# Changing a minibinder against PurS

The target is phosphoribosylformylglycinamidine synthase subunit PurS from Alphaproteobacteria.

Target sequence: MTIDVIIDIFPKKEVLNPETEAVKKTLSNLGYKNIDELVLSKQIKLSFKNLNEEDCIYQSKLMCDQILVNTNIQDYEISLLKKD

Starting minibinder: GPFNVLYYFYQQAKEYFEGYDPDNPQYREQAEAVLENLDSKLNFARFSPAEQRAFRRFLRALRRAIGGSSEAARRALERFRRDLERIFEEEQ

Here is the predicted structure of the unmutated complex.
Amino acid sequence: MTIDVIIDIFPKKEVLNPETEAVKKTLSNLGYKNIDELVLSKQIKLSFKNLNEEDCIYQSKLMCDQILVNTNIQDYEISLLKKD
Amino acid sequence: GPFNVLYYFYQQAKEYFEGYDPDNPQYREQAEAVLENLDSKLNFARFSPAEQRAFRRFLRALRRAIGGSSEAARRALERFRRDLERIFEEEQ
């Protein structure tokens, strides 16, 4: 049995993200003017073998805190999906 | 090409430094936070001597760019990308 973990990584609300601002400017210049909010995020999917749900979450959190996420300016959310 | 964690760090840096504007204090503050986080990554991954030299040179160039210009930030990003490509080719 494998356990899939979804990690969503996104900027903190108070952080001004230059890539997001560039996309907003481009869309505005193209005439898209009714956009209230634009968020650019990253999703990472991990598949674990031979590990229970609690350890999958724990290891995913360590990966985020140590490598995958710039915790000064980003937040992340970890979700579990099981395959049938 | 094969996954290399330094390419991942390059992409994290690019998100904030490619559009860096030194005249915006918020961009400057956030660039410093990104750089501090990237510097801490040296503690968690094992790199070859060539990789470590390239990554440290990259961080120094980003540090100088914070006090400099958007062009300096883009040059630091491009140089590091080319350094990584060169290192990968030499390992073949």
């Amino acid at each position: 049995m494998t356990i899939d973990v979804i990690i969503d990584i996104f900027p903190k609300k108070e952080v001004l993200n230059p890539e997001t601002e560039a996309v907003k400017k481009t869309l505005s210049n193209l005439g898209y003017k009714n956009i209230d909010e634009l968020v650019l995020s990253k999703q990472i999917k991990l598949s674990f073998k031979n590990l229970n749900e609690e350890d999958c979450i724990y290891q995913s959190k360590l990966m985020c805190d140590q490598i995958l996420v710039n915790t000064n300016i980003q937040d992340y959310e970890i979700s579990l999906l099981k395959k049938d | 090409g094969p996954f290399n964690v330094l390419y991942y760090f390059y992409q994290q840096a690019k998100e904030y430094f490619e559009g860096y504007d030194p005249d915006n204090p918020q961009y400057r503050e956030q660039a410093e936070a990104v750089l501090e986080n990237l510097d801490s990554k040296l503690n968690f991954a094992r790199f070859s001597p060539a990789e470590q030299r390239a990554f440290r040179r990259f961080l120094r160039a980003l540090r100088r760019a914070i006090g400099g210009s958007s062009e300096a930030a883009r040059r630091a990003l491009e140089r590091f990308r080319r350094d990584l490509e060169r290192i990968f080719e030499e390992e073949q």

Every structure and outcome here is a prediction, with no measurement of affinity behind it.

1. Q30→D + A33→K leaves the prediction about level with the parent, the starting design. The shorter D30 keeps the hydrogen bond to the backbone of target L16 and still touches target V15, but no longer lies against L16. K33 retains its backbone bond to target N72 and also reaches target I73. Binder E15 and Y16 lose their hydrogen bonds to target N17, which suggests these are dispensable. The parent stays.

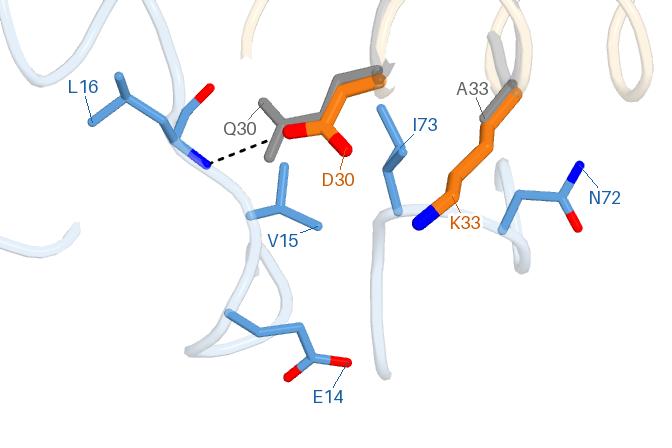
Q30→D + A33→K near target V15, L16, N72 and I73, with old side chains gray, new ones orange and target residues blue. Only one of the repeated predictions is pictured each time, with dashes for its possible hydrogen bonds; the text counts only contacts that most of the models share.

2. Q12→M + E15→L + Y16→E + N37→H comes out far behind in the prediction, with no reliable placement on the target. In the parent, Q12 bonds to the backbone of target L68, Y16 rests against target V15, N17, P18 and I73, and N37 touches target N70. Methionine cannot replace an amide's hydrogen bonding, and glutamate brings charge to a largely nonpolar patch. Either could hurt, but the changes cannot be judged separately.

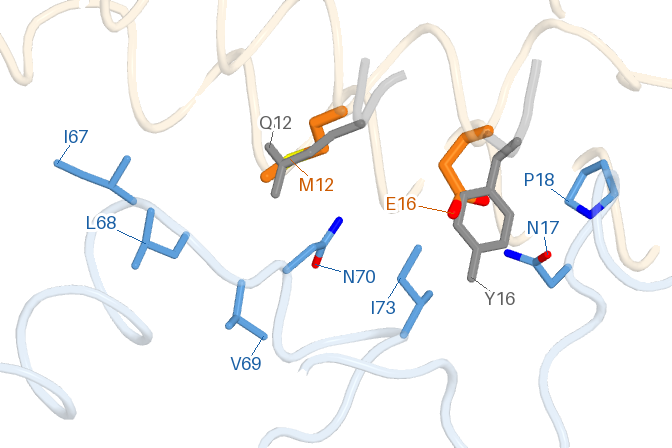
Y16→E and Q12→M with target N17, P18, L68 and I73.

3. With E15→Y alone, the predicted effect is negative, and the model cannot settle on a complex. The parent's E15, on the first helix, bonds to target N17 but sits near the like charge of target E19. Removing that repulsion is evidently not enough, perhaps because a bulky ring fits this polar spot poorly.

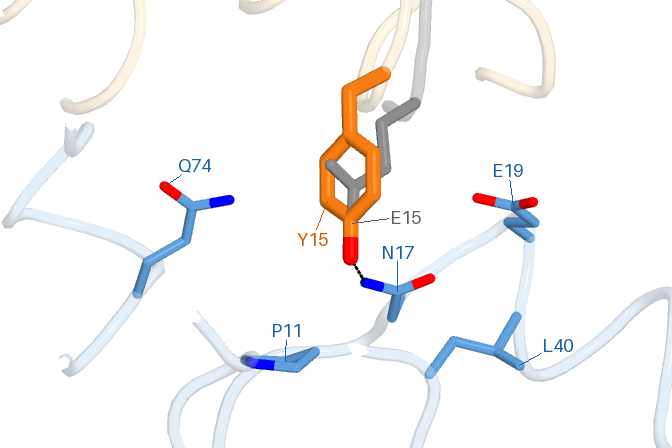
E15→Y beside target N17, E19 and L40.

4. N37→T also falls behind in the prediction and yields no dependable pose. N37 lies on the second helix, against N70 in a target loop. Threonine is shorter, branches close to the backbone and is less comfortable in a helix, so it may fail to meet that loop as asparagine does.

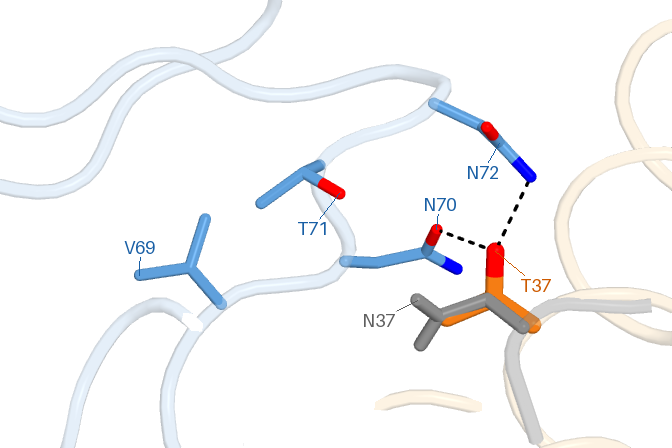
N37→T beside target V69, N70, T71 and N72.

5. For Q12→Y + E15→F + Y16→H + F44→K, the predicted effect is strongly negative, and the binding arrangement is uncertain. The mutant replaces the amide that bonds to target L68, shrinks the ring beside target P18 and I73, and removes the one against target Q66. It also puts an aromatic at binder position 15 again, which may explain part of the loss.

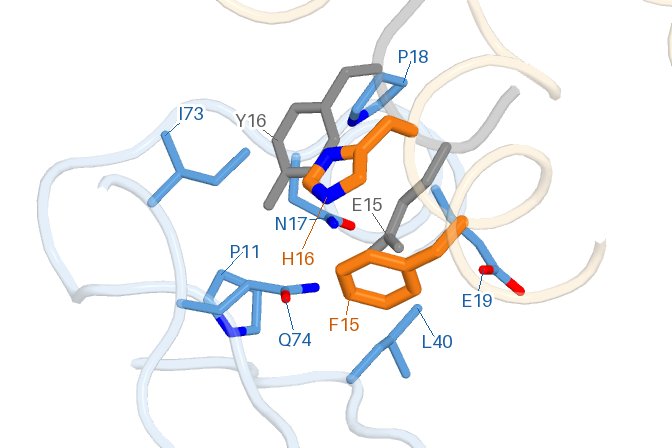
Y16→H and E15→F with target N17, P18, E19 and I73.

6. Y16→H + Y27→L + A33→L + E36→Y makes little difference to the prediction. Of the tyrosine's partners, H16 keeps only target I73. L27 covers target L16 and P18 as Y27 did, so a nonpolar side chain seems sufficient there. L33 gives up the backbone bond to target N72 but touches both N72 and I73, while position 36 goes from grazing N72 to no lasting contact. Binder E15 trades target N17 for a salt bridge with target K42. Since H16 is tolerated here, it is unlikely to explain the previous mutant alone. The parent is kept.

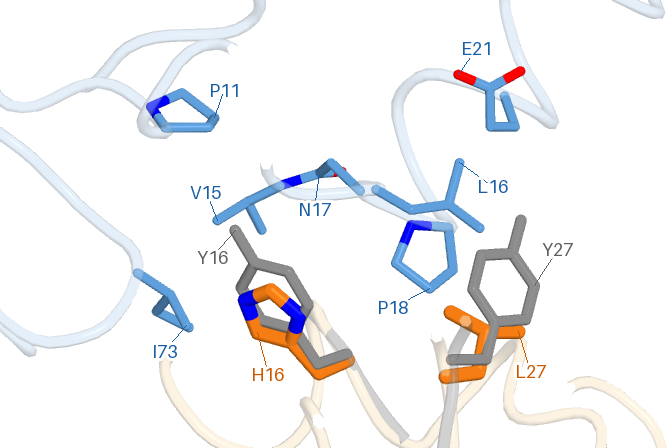
Y16→H and Y27→L with target L16, P18 and I73.

7. E15→S + F44→W roughly ties with the parent in the prediction and is not adopted. Small, uncharged S15 bonds to both target N17 and E19, turning a repulsive neighbour into a partner. In a binder loop, W44 lies against target I67, where F44 met Q66. Position 15 therefore seems able to do without its charge when the replacement is small and polar.

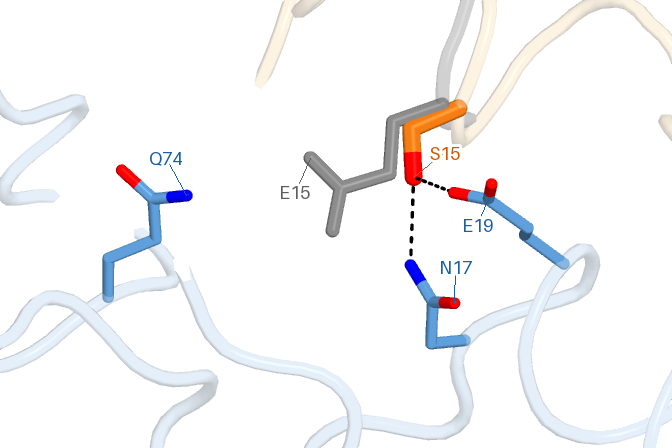
E15→S with target N17, E19 and Q74.

8. Q12→E + E15→Q + Q26→M + Q30→E comes out behind in the prediction, without a trustworthy pose. The parent's Q12, Q26 and Q30 bond to the backbone at target L68, E14 and L16, respectively. Glutamine can donate a hydrogen bond to a backbone carbonyl, whereas charged glutamate and methionine cannot. Aspartate has already kept the bond at position 30, so Q12→E is a likelier suspect than Q30→E, though no change is isolated.

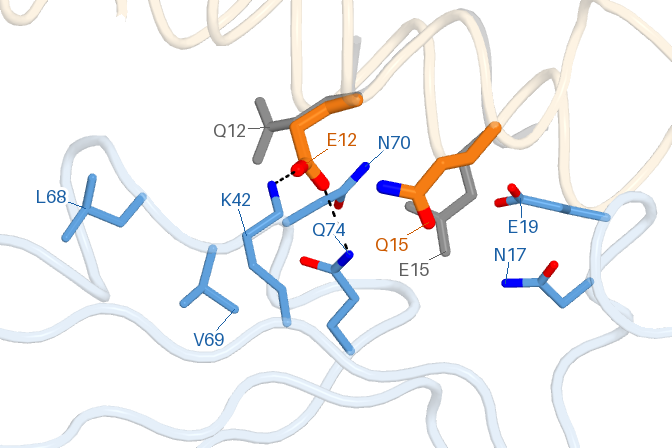
E15→Q and Q12→E with target N17, E19, K42 and L68.

9. The predicted effect of Q30→I is about neutral. Isoleucine gives up the hydrogen bond to target L16 but stays against target V15 and L16 and extends to I73, while binder Y16 loses touch with V15. Nonpolar contact appears to make up for the bond, so this site seems to accept either chemistry. The parent is unchanged.

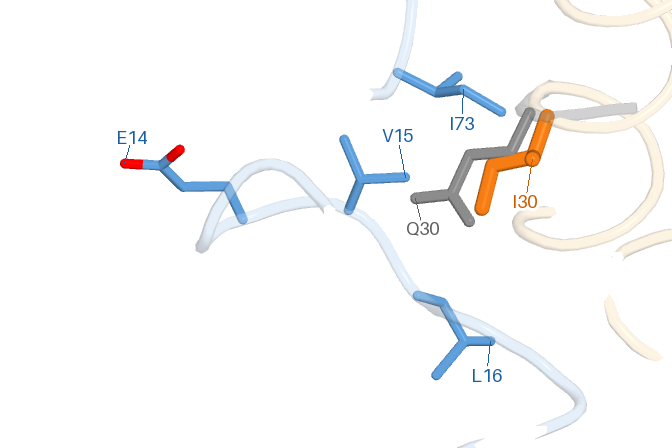
Q30→I among target E14, V15, L16 and I73.

10. Y27→K + E36→S + K41→Y + F44→R lands far behind in the prediction, and no convincing complex forms. The parent's K41 bonds to the backbone of target Q66, I67 and V69, at the end of a helix. Exposed carbonyls at such a site suit lysine's positive tip, which tyrosine cannot reproduce. The mutant also swaps the rings against target L16, P18 and Q66 for charged chains, so the cause may be shared.

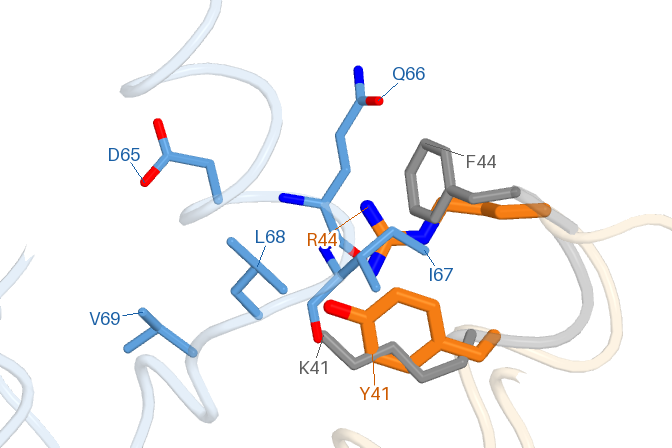
K41→Y and F44→R, laid onto the earlier design's pose, with target D65 through V69.

11. E15→R + K41→E has a large negative predicted effect, again with no settled pose. E41 would face the target's backbone carbonyls with a negative charge and nothing to donate. R15 might pair with target E19, but it is bulky and could repel target K42. Both mutants that replace binder K41 fare very poorly, which points to that lysine without proving its role.

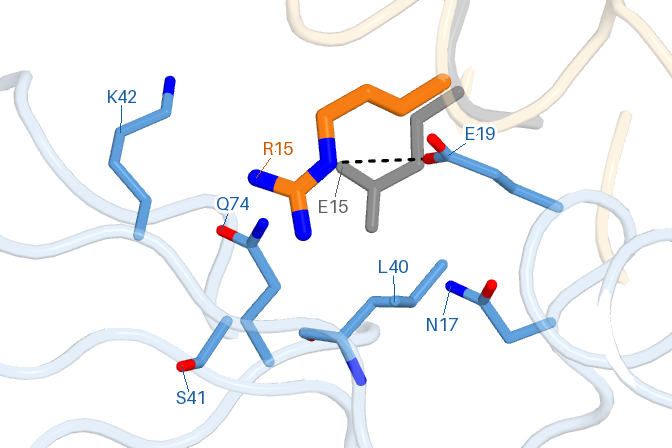
E15→R with target N17, E19 and K42.

12. G19→F comes out ahead in the prediction. The glycine, in the loop after the first binder helix, only brushes target P18. The new ring lies across P18, E19 and A22 on a target helix, probably covering surface that was left open. Elsewhere, binder Q12 adds a bond to the backbone of target I67, and binder E15 leaves target N17 and E19 for a salt bridge with K42. This mutant becomes the parent.

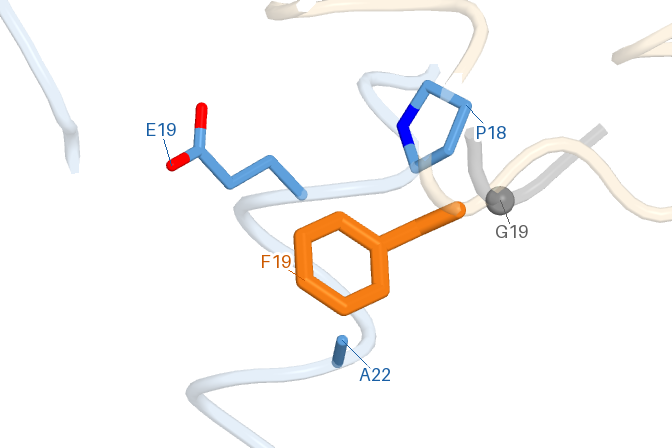
G19→F with target P18, E19 and A22.

13. With F19→R + A33→Y, the predicted effect is negative against the new parent. R19 keeps contact with target P18 but loses E19 and A22, and forms no salt bridge despite the nearby acid. Y33 meets target N72 just as alanine did. The loss therefore probably comes from position 19, where a flat nonpolar ring seems to serve better than a complementary charge. F19 stays.

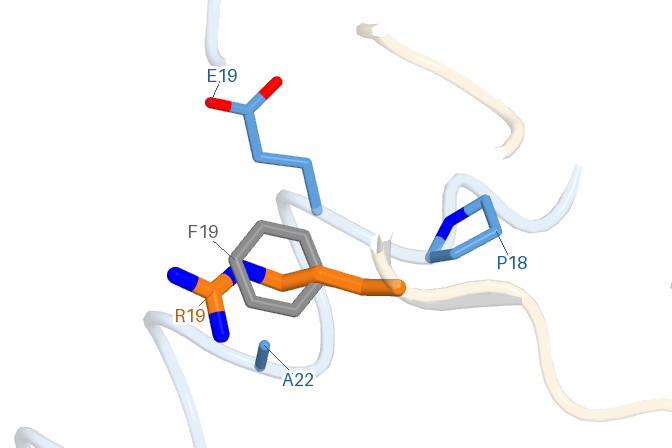
F19→R with target P18, E19 and A22.

14. L42→E leaves the prediction essentially unmoved. Neither side chain at this binder loop position makes lasting contact with the target. Small shifts occur elsewhere, as binder Y16 bonds to target N17 and Q12 loses its bond to target I67, but they bring no net advantage. The change is dropped.

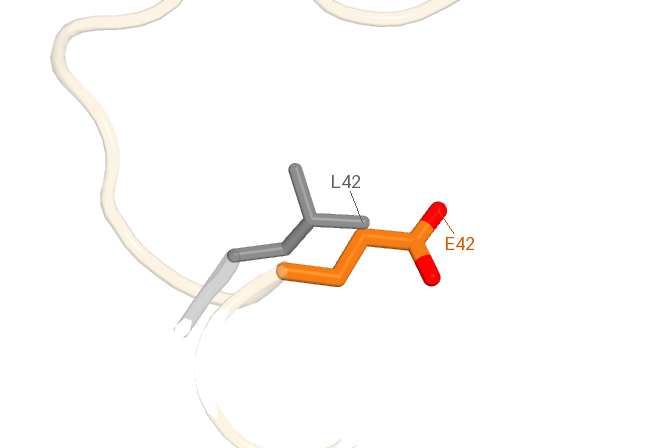
L42→E, with no target residue close enough to be drawn.

15. For V34→A + L38→W, the predicted effect is positive. A34 still touches target I73 and adds a backbone hydrogen bond to target N70. W38 reaches N70 too, whereas leucine had no stable partner. Binder N37 gains contact with target N72, K41 with target I67, and Q12 trades its I67 bond for one to target Q74. The smaller residue at 34 may let the second helix settle against the target loop, but neither change is tested alone. Both pass into the parent.

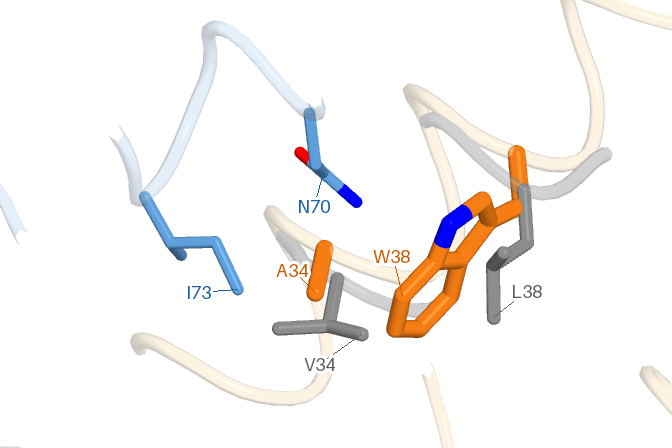
V34→A + L38→W with target N70 and I73.

16. Y27→H + Q30→D + A31→G + A45→P moves ahead of that parent in the prediction. H27 keeps a ring against target L16 and P18 and adds a hydrogen bond to target E21. D30 holds the backbone bond to L16 and the contact with target V15. G31, like the alanine before it, has no steady partner, and P45 loses a faint touch on target I67. Binder Y8 now meets I67, while Q12 returns from target Q74 to the I67 backbone and K41 regains its bond to target Q66. Binder Q26 loses its bond to target E14, and W38 its contact with target N70. The E21 bond is a plausible source of the gain, but the credit cannot be divided. All the changes are kept.

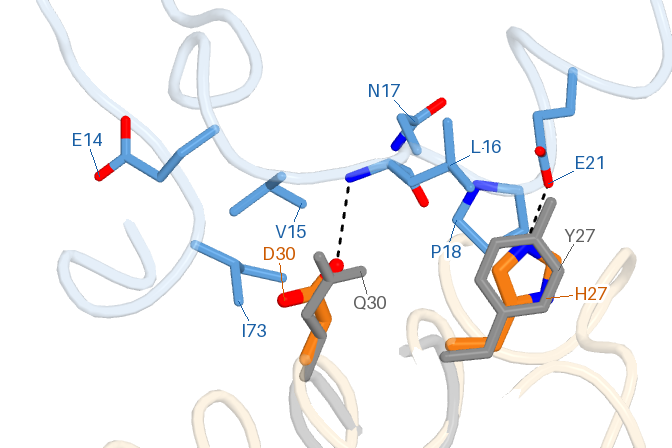
Q30→D and Y27→H with target V15, L16, P18 and E21.

This last mutant is the best overall, with a confidently modelled interface, and comes out far ahead of the start in the prediction. It carries G19→F + Y27→H + Q30→D + A31→G + V34→A + L38→W + A45→P.

Final minibinder: GPFNVLYYFYQQAKEYFEFYDPDNPQHREDGEAALENWDSKLNFPRFSPAEQRAFRRFLRALRRAIGGSSEAARRALERFRRDLERIFEEEQ

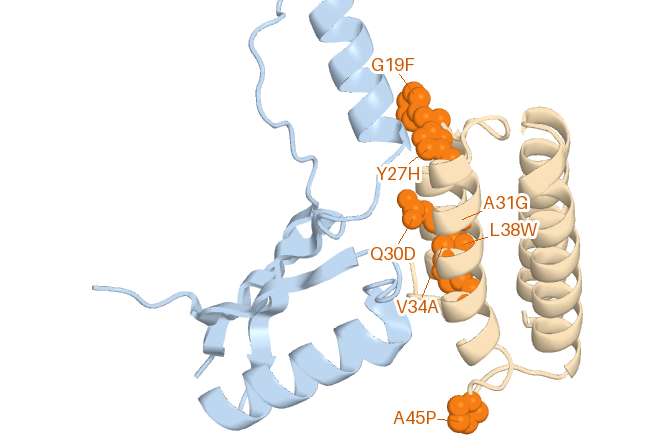
The final complex, with the target pale blue, the binder pale orange and side chains that differ from the start as orange spheres.

The predictions favor a binder that covers the target's nonpolar patches and bonds to its exposed backbone. Around target L16, P18 and A22, they favor rings at binder positions 16, 19 and 27. F19 has the clearest support, as the only gain from a lone change, and H27 offers a polar edge to target E21. Position 30 accepts either a bonding partner for the L16 backbone or a nonpolar side chain.

At target Q66 through L68, binder F3, V5, Y8 and F9 gather around I67, while Y8, Q12 and K41 bond to the backbone. Keeping donors at 12 and 41 looks prudent, although neither is changed alone. Along target N70 through I73, the predictions favor N37 and the pairing of a small A34 with W38, though the tryptophan's own contact does not last. Position 15 suits glutamate, which pairs with target K42, and appears to tolerate serine.

The changes the predictions disfavor are tyrosine at 15 and threonine at 37 and, less certainly, other bulky residues at 15, arginine at 19, acid at 16, and replacement of Q12 or K41.